User: What is the target, and where does the binder sit on it? I have these sequences.

Target: MSRILKSVDYEVFGRVQGVCFRMYTEDKARKVGVVGWVKNTRQGTVTGQVQGPEEKVNEMKAWLTSVGSPSSRIDRTNFSNEKEISKLEFSGFITRY

Starting minibinder, 64 residues: MSEEEFEELLERTHDKIPRFLYKYKDQLGMSDKEFAKLMEKIYPEMKKFFAENRELIEKLAEQQ

Expert: The target is an animal acylphosphatase. Its site includes a loop from Q17 to C20, the helical residues R22, M23, Y24 and E26, and the surrounding R15, N40, R42, P70, T95 and Y97. The binder's first helix runs past target R42, Y97, R22 and M23, while its second covers that loop and target P70. Every structure and binding outcome here comes from prediction rather than experiment.

User: What happens with binder mutations E to T at position 11 and D to Y at position 32?

Expert: The pair is strongly disfavored by the calculation. Originally, binder E11 forms a salt bridge with target R22 and a hydrogen bond to N40, while binder D32 hydrogen-bonds to target Y24 and rests against P70. The variant cannot be placed reliably on the target, so its contacts are unknown. The starting sequence remains the working design.

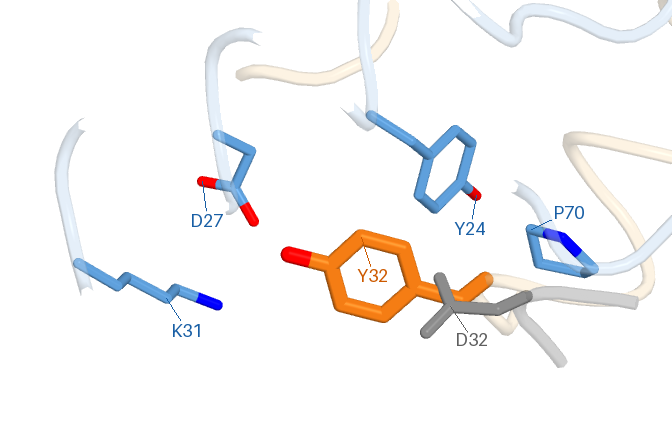
D to Y at binder position 32 near target Y24, D27, K31 and P70, with the old side chain gray, the new one orange and target residues blue. Each close-up shows one of several predicted models, with close polar atoms joined by dashes; the discussion ignores those that don't recur across predictions.

User: And D to E at position 32?

Expert: Predicted affinity is essentially unchanged. The longer acid keeps the hydrogen bond to target Y24 but leaves P70. Nearby, binder F35 picks up target C20 and M23, and binder E40 trades contact with target V19 for a hydrogen bond to S71. Either acid seems to serve, and D32 stays.

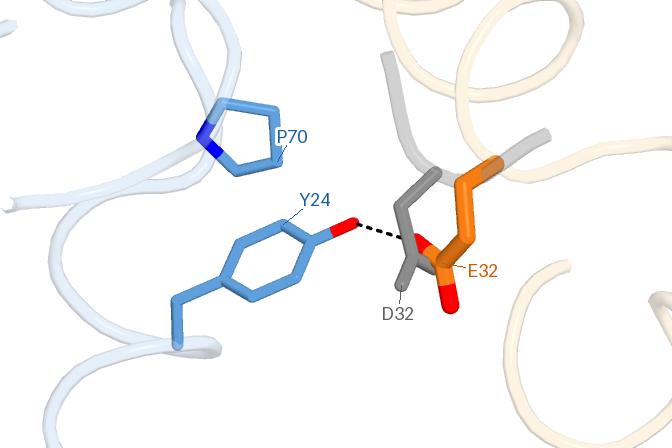
D to E at binder position 32, with target Y24 and P70.

User: What about A to V at position 36?

Expert: Predicted affinity increases greatly. On the second helix, alanine reaches only target P70, whereas valine also meets V19, C20 and Y24. Its extra methyl groups probably fill a hydrophobic hollow. Binder E40 also gains a backbone hydrogen bond with target G18, and binder Y43 a hydrogen bond to target Q17. V36 enters the working design.

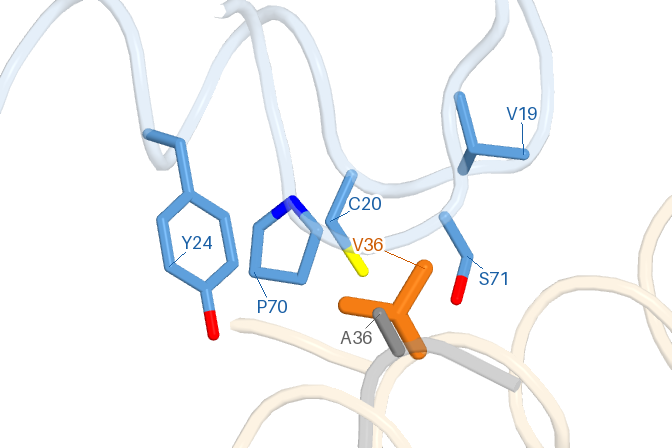
A to V at binder position 36, among target V19, C20, Y24, P70 and S71.

User: How about E to H at position 11 with Y to T at position 43?

Expert: This variant is predicted to be very harmful and is dropped. It removes the acid paired with target R22 and the ring lying against target Q17 and G18. Histidine offers no negative charge and threonine has little reach, so either loss could matter, but no trustworthy arrangement of the complex emerges.

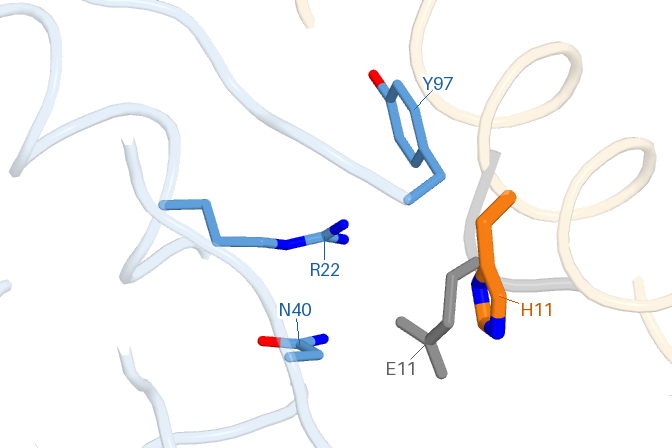
E to H at binder position 11, beside target R22, N40 and Y97.

User: What do E to A at position 4 and E to P at position 7 do?

Expert: Predicted affinity decreases sharply, so both glutamates stay. Binder E7 forms a salt bridge with target R42, which binder E4 only grazes, and neither replacement holds a lasting contact. Further along, binder D15 loses packing against target R22, and binder P18 against target C20. Lost charge and a proline-distorted helix are both plausible causes.

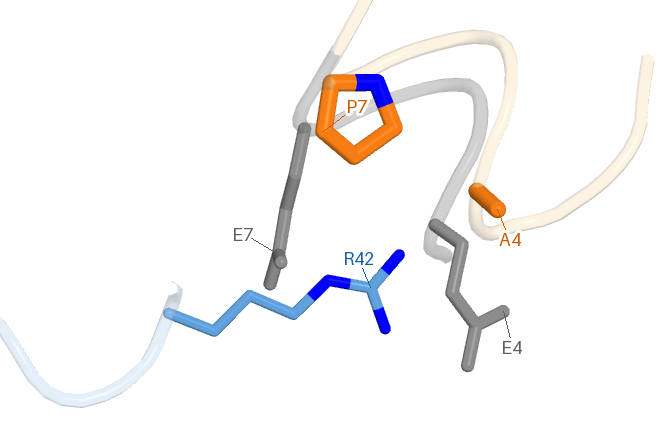
E to P at binder position 7 and E to A at position 4, with target R42.

User: And Y to P at position 22 with K to F at position 33?

Expert: The calculation heavily disfavors them, and neither is kept. In the working design, binder Y22 lies against target M23, and binder K33 skims target P70 and S71. The variant has no dependable placement. Proline may disrupt the first helix, but its effect cannot be separated from the phenylalanine's.

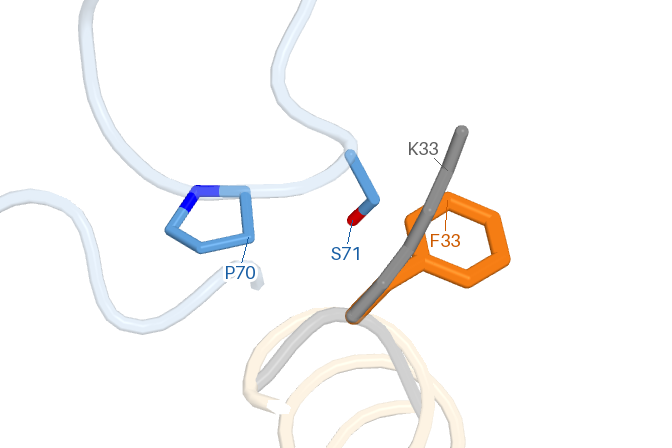
K to F at binder position 33, near target P70 and S71.

User: What about D to L at position 15 and F to M at position 35?

Expert: Together they are predicted to be very harmful. Binder L15 still touches target R22 and Y97 and adds T95, but lacks aspartate's salt bridge to R22 and hydrogen bond to Y97. Binder residue 35 shifts from target C20 to Y24, and binder E11 loses target N40. Nonpolar contact may be a poor substitute for those polar bonds, though either mutation could contribute. The working design stands.

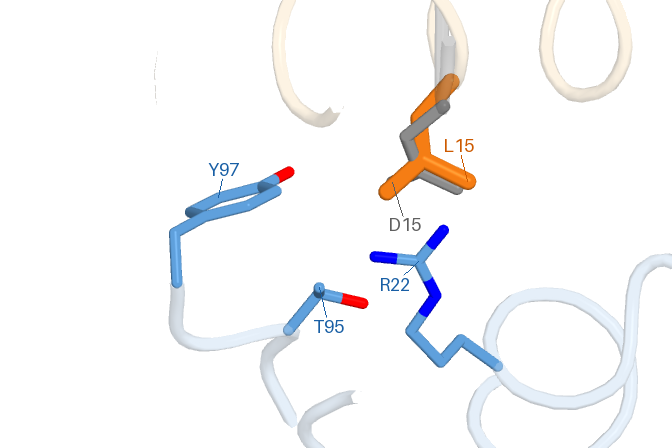
D to L at binder position 15, with target R22, T95 and Y97.

User: How does E to D at position 11 fare?

Expert: It is favored by the calculation and carried forward. The shorter acid keeps the salt bridge with target R22, although it loses N40 in this model. The hydrogen bonds to target G18 and Q17 also disappear, as does binder E7's packing against target R42. The contacts do not explain the gain; perhaps a less flexible side chain costs less to hold in place.

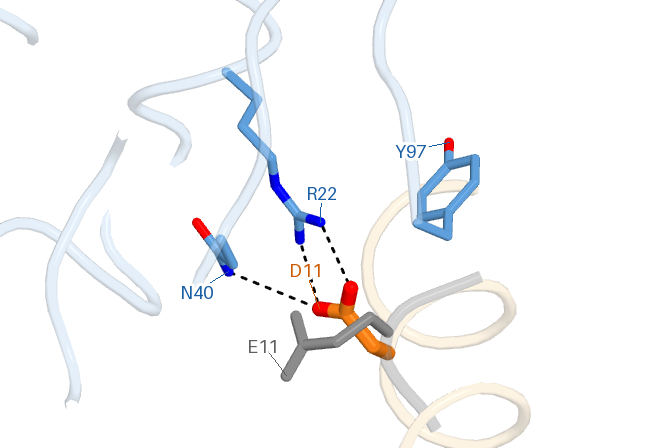
E to D at binder position 11, beside target R22, N40 and Y97.

User: What about E to D at position 7 with H to Y at position 14?

Expert: Predicted affinity increases, and both join the working design. Binder D7 preserves the salt bridge with target R42, and binder E4 now settles against that arginine. Binder H14 brushes target G18 and R22, while Y14 brushes only G18. A better fit around target R42 is possible, but neither mutation can be credited alone.

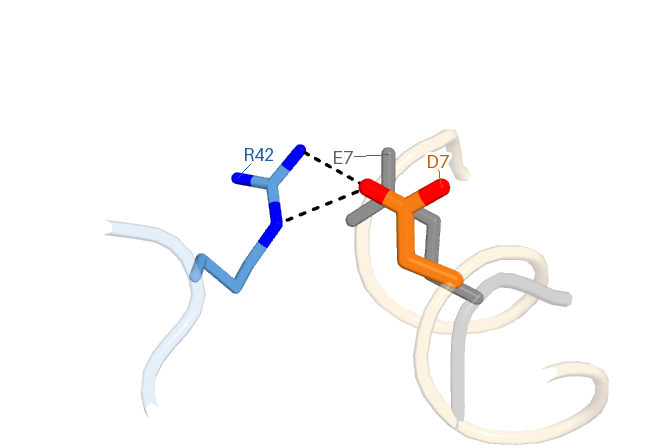
E to D at binder position 7, with target R42.

User: And E to D at position 3?

Expert: This is predicted to be harmless but brings no gain, so E3 stays. Either acid, near the start of the first helix, makes only glancing contact with target R42, which probably explains why length matters little.

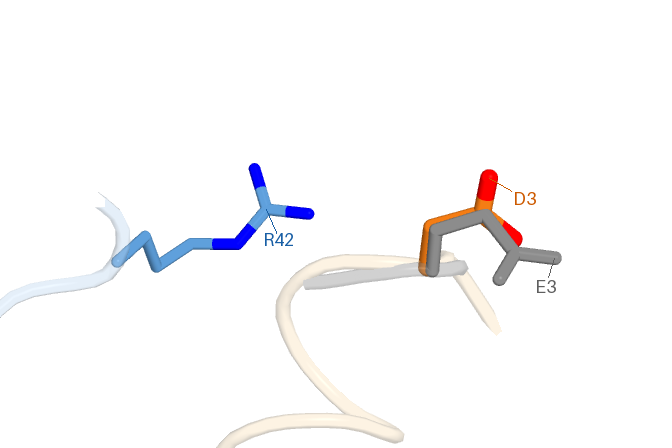
E to D at binder position 3, with target R42.

User: What happens with E to Y at position 3, R to F at position 12 and D to F at position 32?

Expert: Predicted affinity decreases steeply, and none is adopted. Binder Y3 has no stable contact, and F12 lies against target Y97 as arginine does. Binder F32 loses the hydrogen bond and packing with target Y24, while binder V36 separates from target V19, C20 and Y24. That disruption likely outweighs new first-helix contacts, including a salt bridge from binder E8 to target R42.

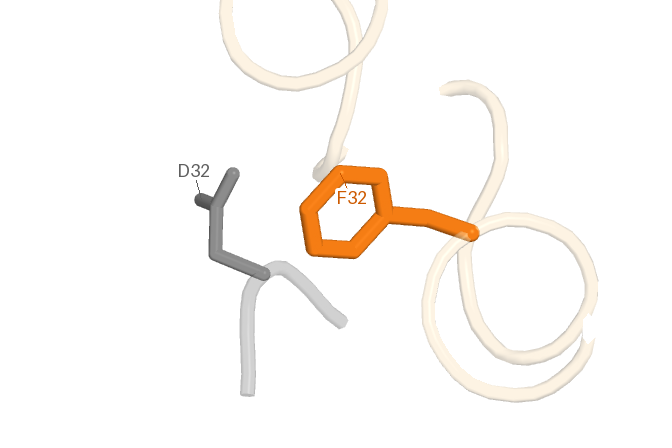
D to F at binder position 32, with the old binder overlaid on the new pose and no target residue close enough to draw.

User: How about I to L at position 17 and L to F at position 38?

Expert: The calculation has no real preference, so the working design is unchanged. Neither position engages the target consistently before or after, and both remain hydrophobic.

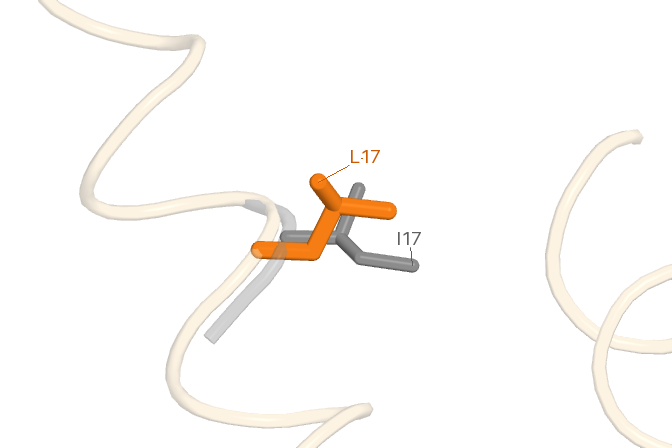
I to L at binder position 17, with no target residue near enough to show.

User: And R to V at position 12 with D to W at position 32?

Expert: This variant is strongly disfavored by the calculation and set aside. Binder V12 keeps contact with target Y97. Binder W32 still hydrogen-bonds to target Y24 but packs against M23 instead. Meanwhile, binder V36 loses target Y24 and P70, and binder M39 loses target C20. The bulky ring may displace the second helix despite keeping the hydrogen bond.

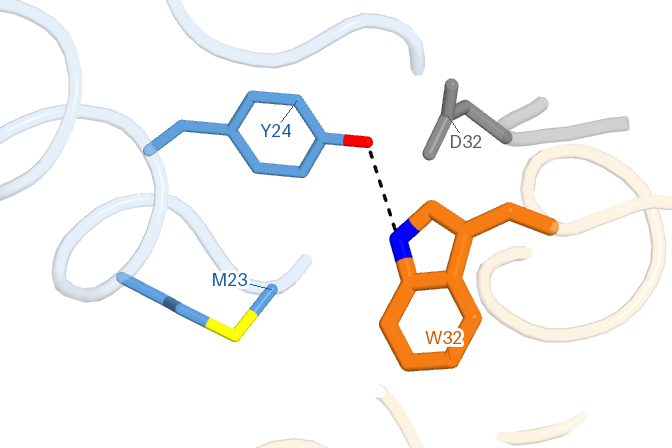
D to W at binder position 32 near target M23 and Y24, with the old binder overlaid on the new pose.

User: What about L to F at position 10, K to L at position 33 and I to V at position 57?

Expert: The combination is predicted to be helpful, and all three are kept. Binder L33 nestles against target P70 and S71, which lysine only skims, plausibly extending the hydrophobic patch around binder V36. Positions 10 and 57 have no persistent target contact either way, but could contribute through the binder's own fold.

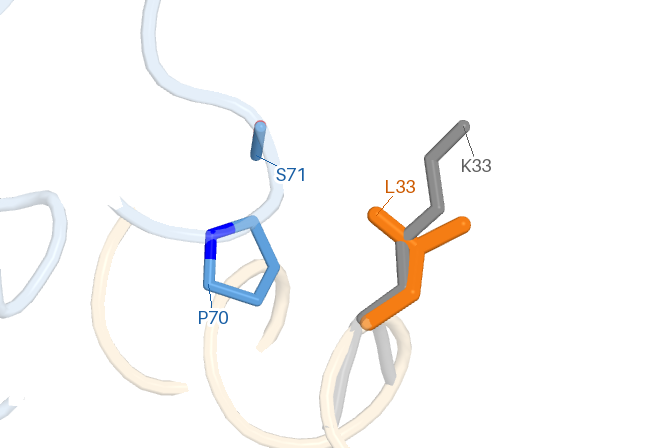
K to L at binder position 33, with target P70 and S71.

User: What does D to M at position 32 do?

Expert: Predicted affinity decreases greatly, so D32 remains. Methionine touches target Y24 without aspartate's hydrogen bond. Binder P18 also loses packing against target C20, and binder R19 against target M23. Since glutamate is tolerated, while every variant with an aromatic here fares badly alongside other mutations, this position appears to want an acid.

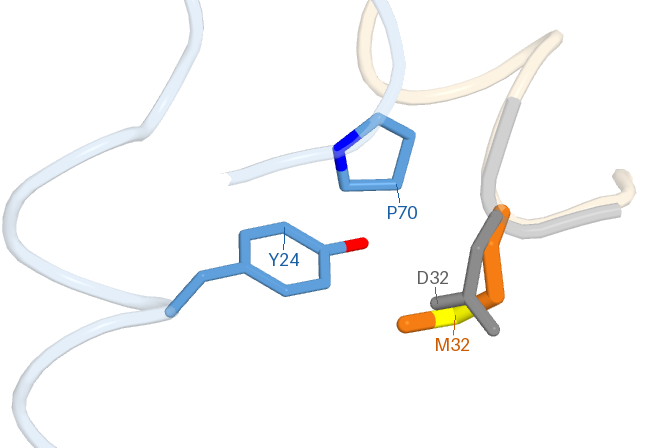
D to M at binder position 32, with target Y24 and P70.

User: And D to P at position 7 with D to E at position 15?

Expert: They are predicted to be very harmful, and both aspartates stay. Proline removes the salt bridge to target R42, and binder E4 loses its packing there too. Binder E15 keeps the salt bridge with target R22 but not the hydrogen bond to Y97. Both variants with proline at position 7 fare poorly, though neither isolates it.

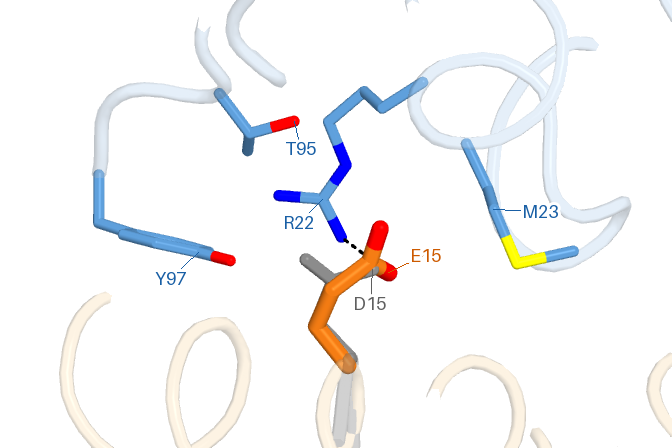
D to E at binder position 15, among target R22, M23, T95 and Y97.

User: How does R to M at position 12 fare?

Expert: Predicted affinity holds about level, and R12 is retained. Methionine rests against target Y97 just as arginine does, suggesting that this contact depends on the side chain's nonpolar part more than its charge.

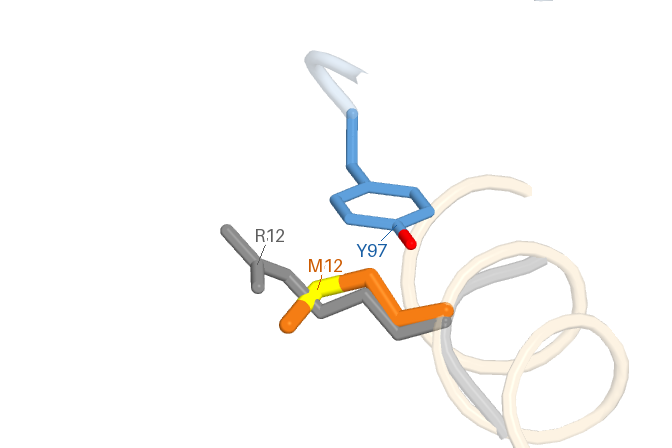
R to M at binder position 12, with target Y97.

User: Which design comes out best overall?

Expert: The working design at this point is favored by the calculation far above the start, with a confidently modelled interface. It carries D7, F10, D11, Y14, L33, V36 and V57.

Its sequence is: MSEEEFDELFDRTYDKIPRFLYKYKDQLGMSDLEFVKLMEKIYPEMKKFFAENRELVEKLAEQQ

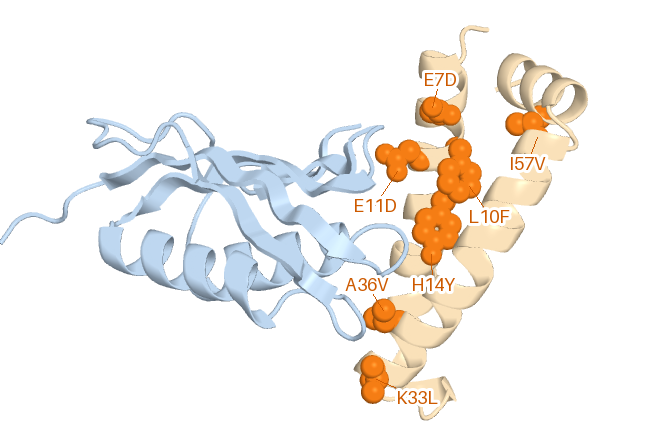
The whole final complex, with the target pale blue, the binder pale orange and side chains that differ from the start as orange spheres.

User: What does this target want from a binder?

Expert: Along the first helix, the predictions favor short acids facing target arginines: binder D7, supported by E4, at target R42, and binder D11 and D15 at target R22. In the final model, those last two also hydrogen-bond to target N40 and Y97 respectively, and binder R19 pairs with target E26.

On the second helix, they favor valine at position 36 against target V19, C20, Y24 and P70, the clearest single gain. An acid at position 32 suits target Y24, and leucine at 33 probably suits target P70 and S71. Binder positions 3, 12, 17 and 38 tolerate modest changes.

The predictions argue against replacing the acid at position 32 with a large uncharged side chain. Less directly, since those mutations come in combinations, they also discourage removing the acids at 7, 11 and 15 or placing proline at 7 or 22.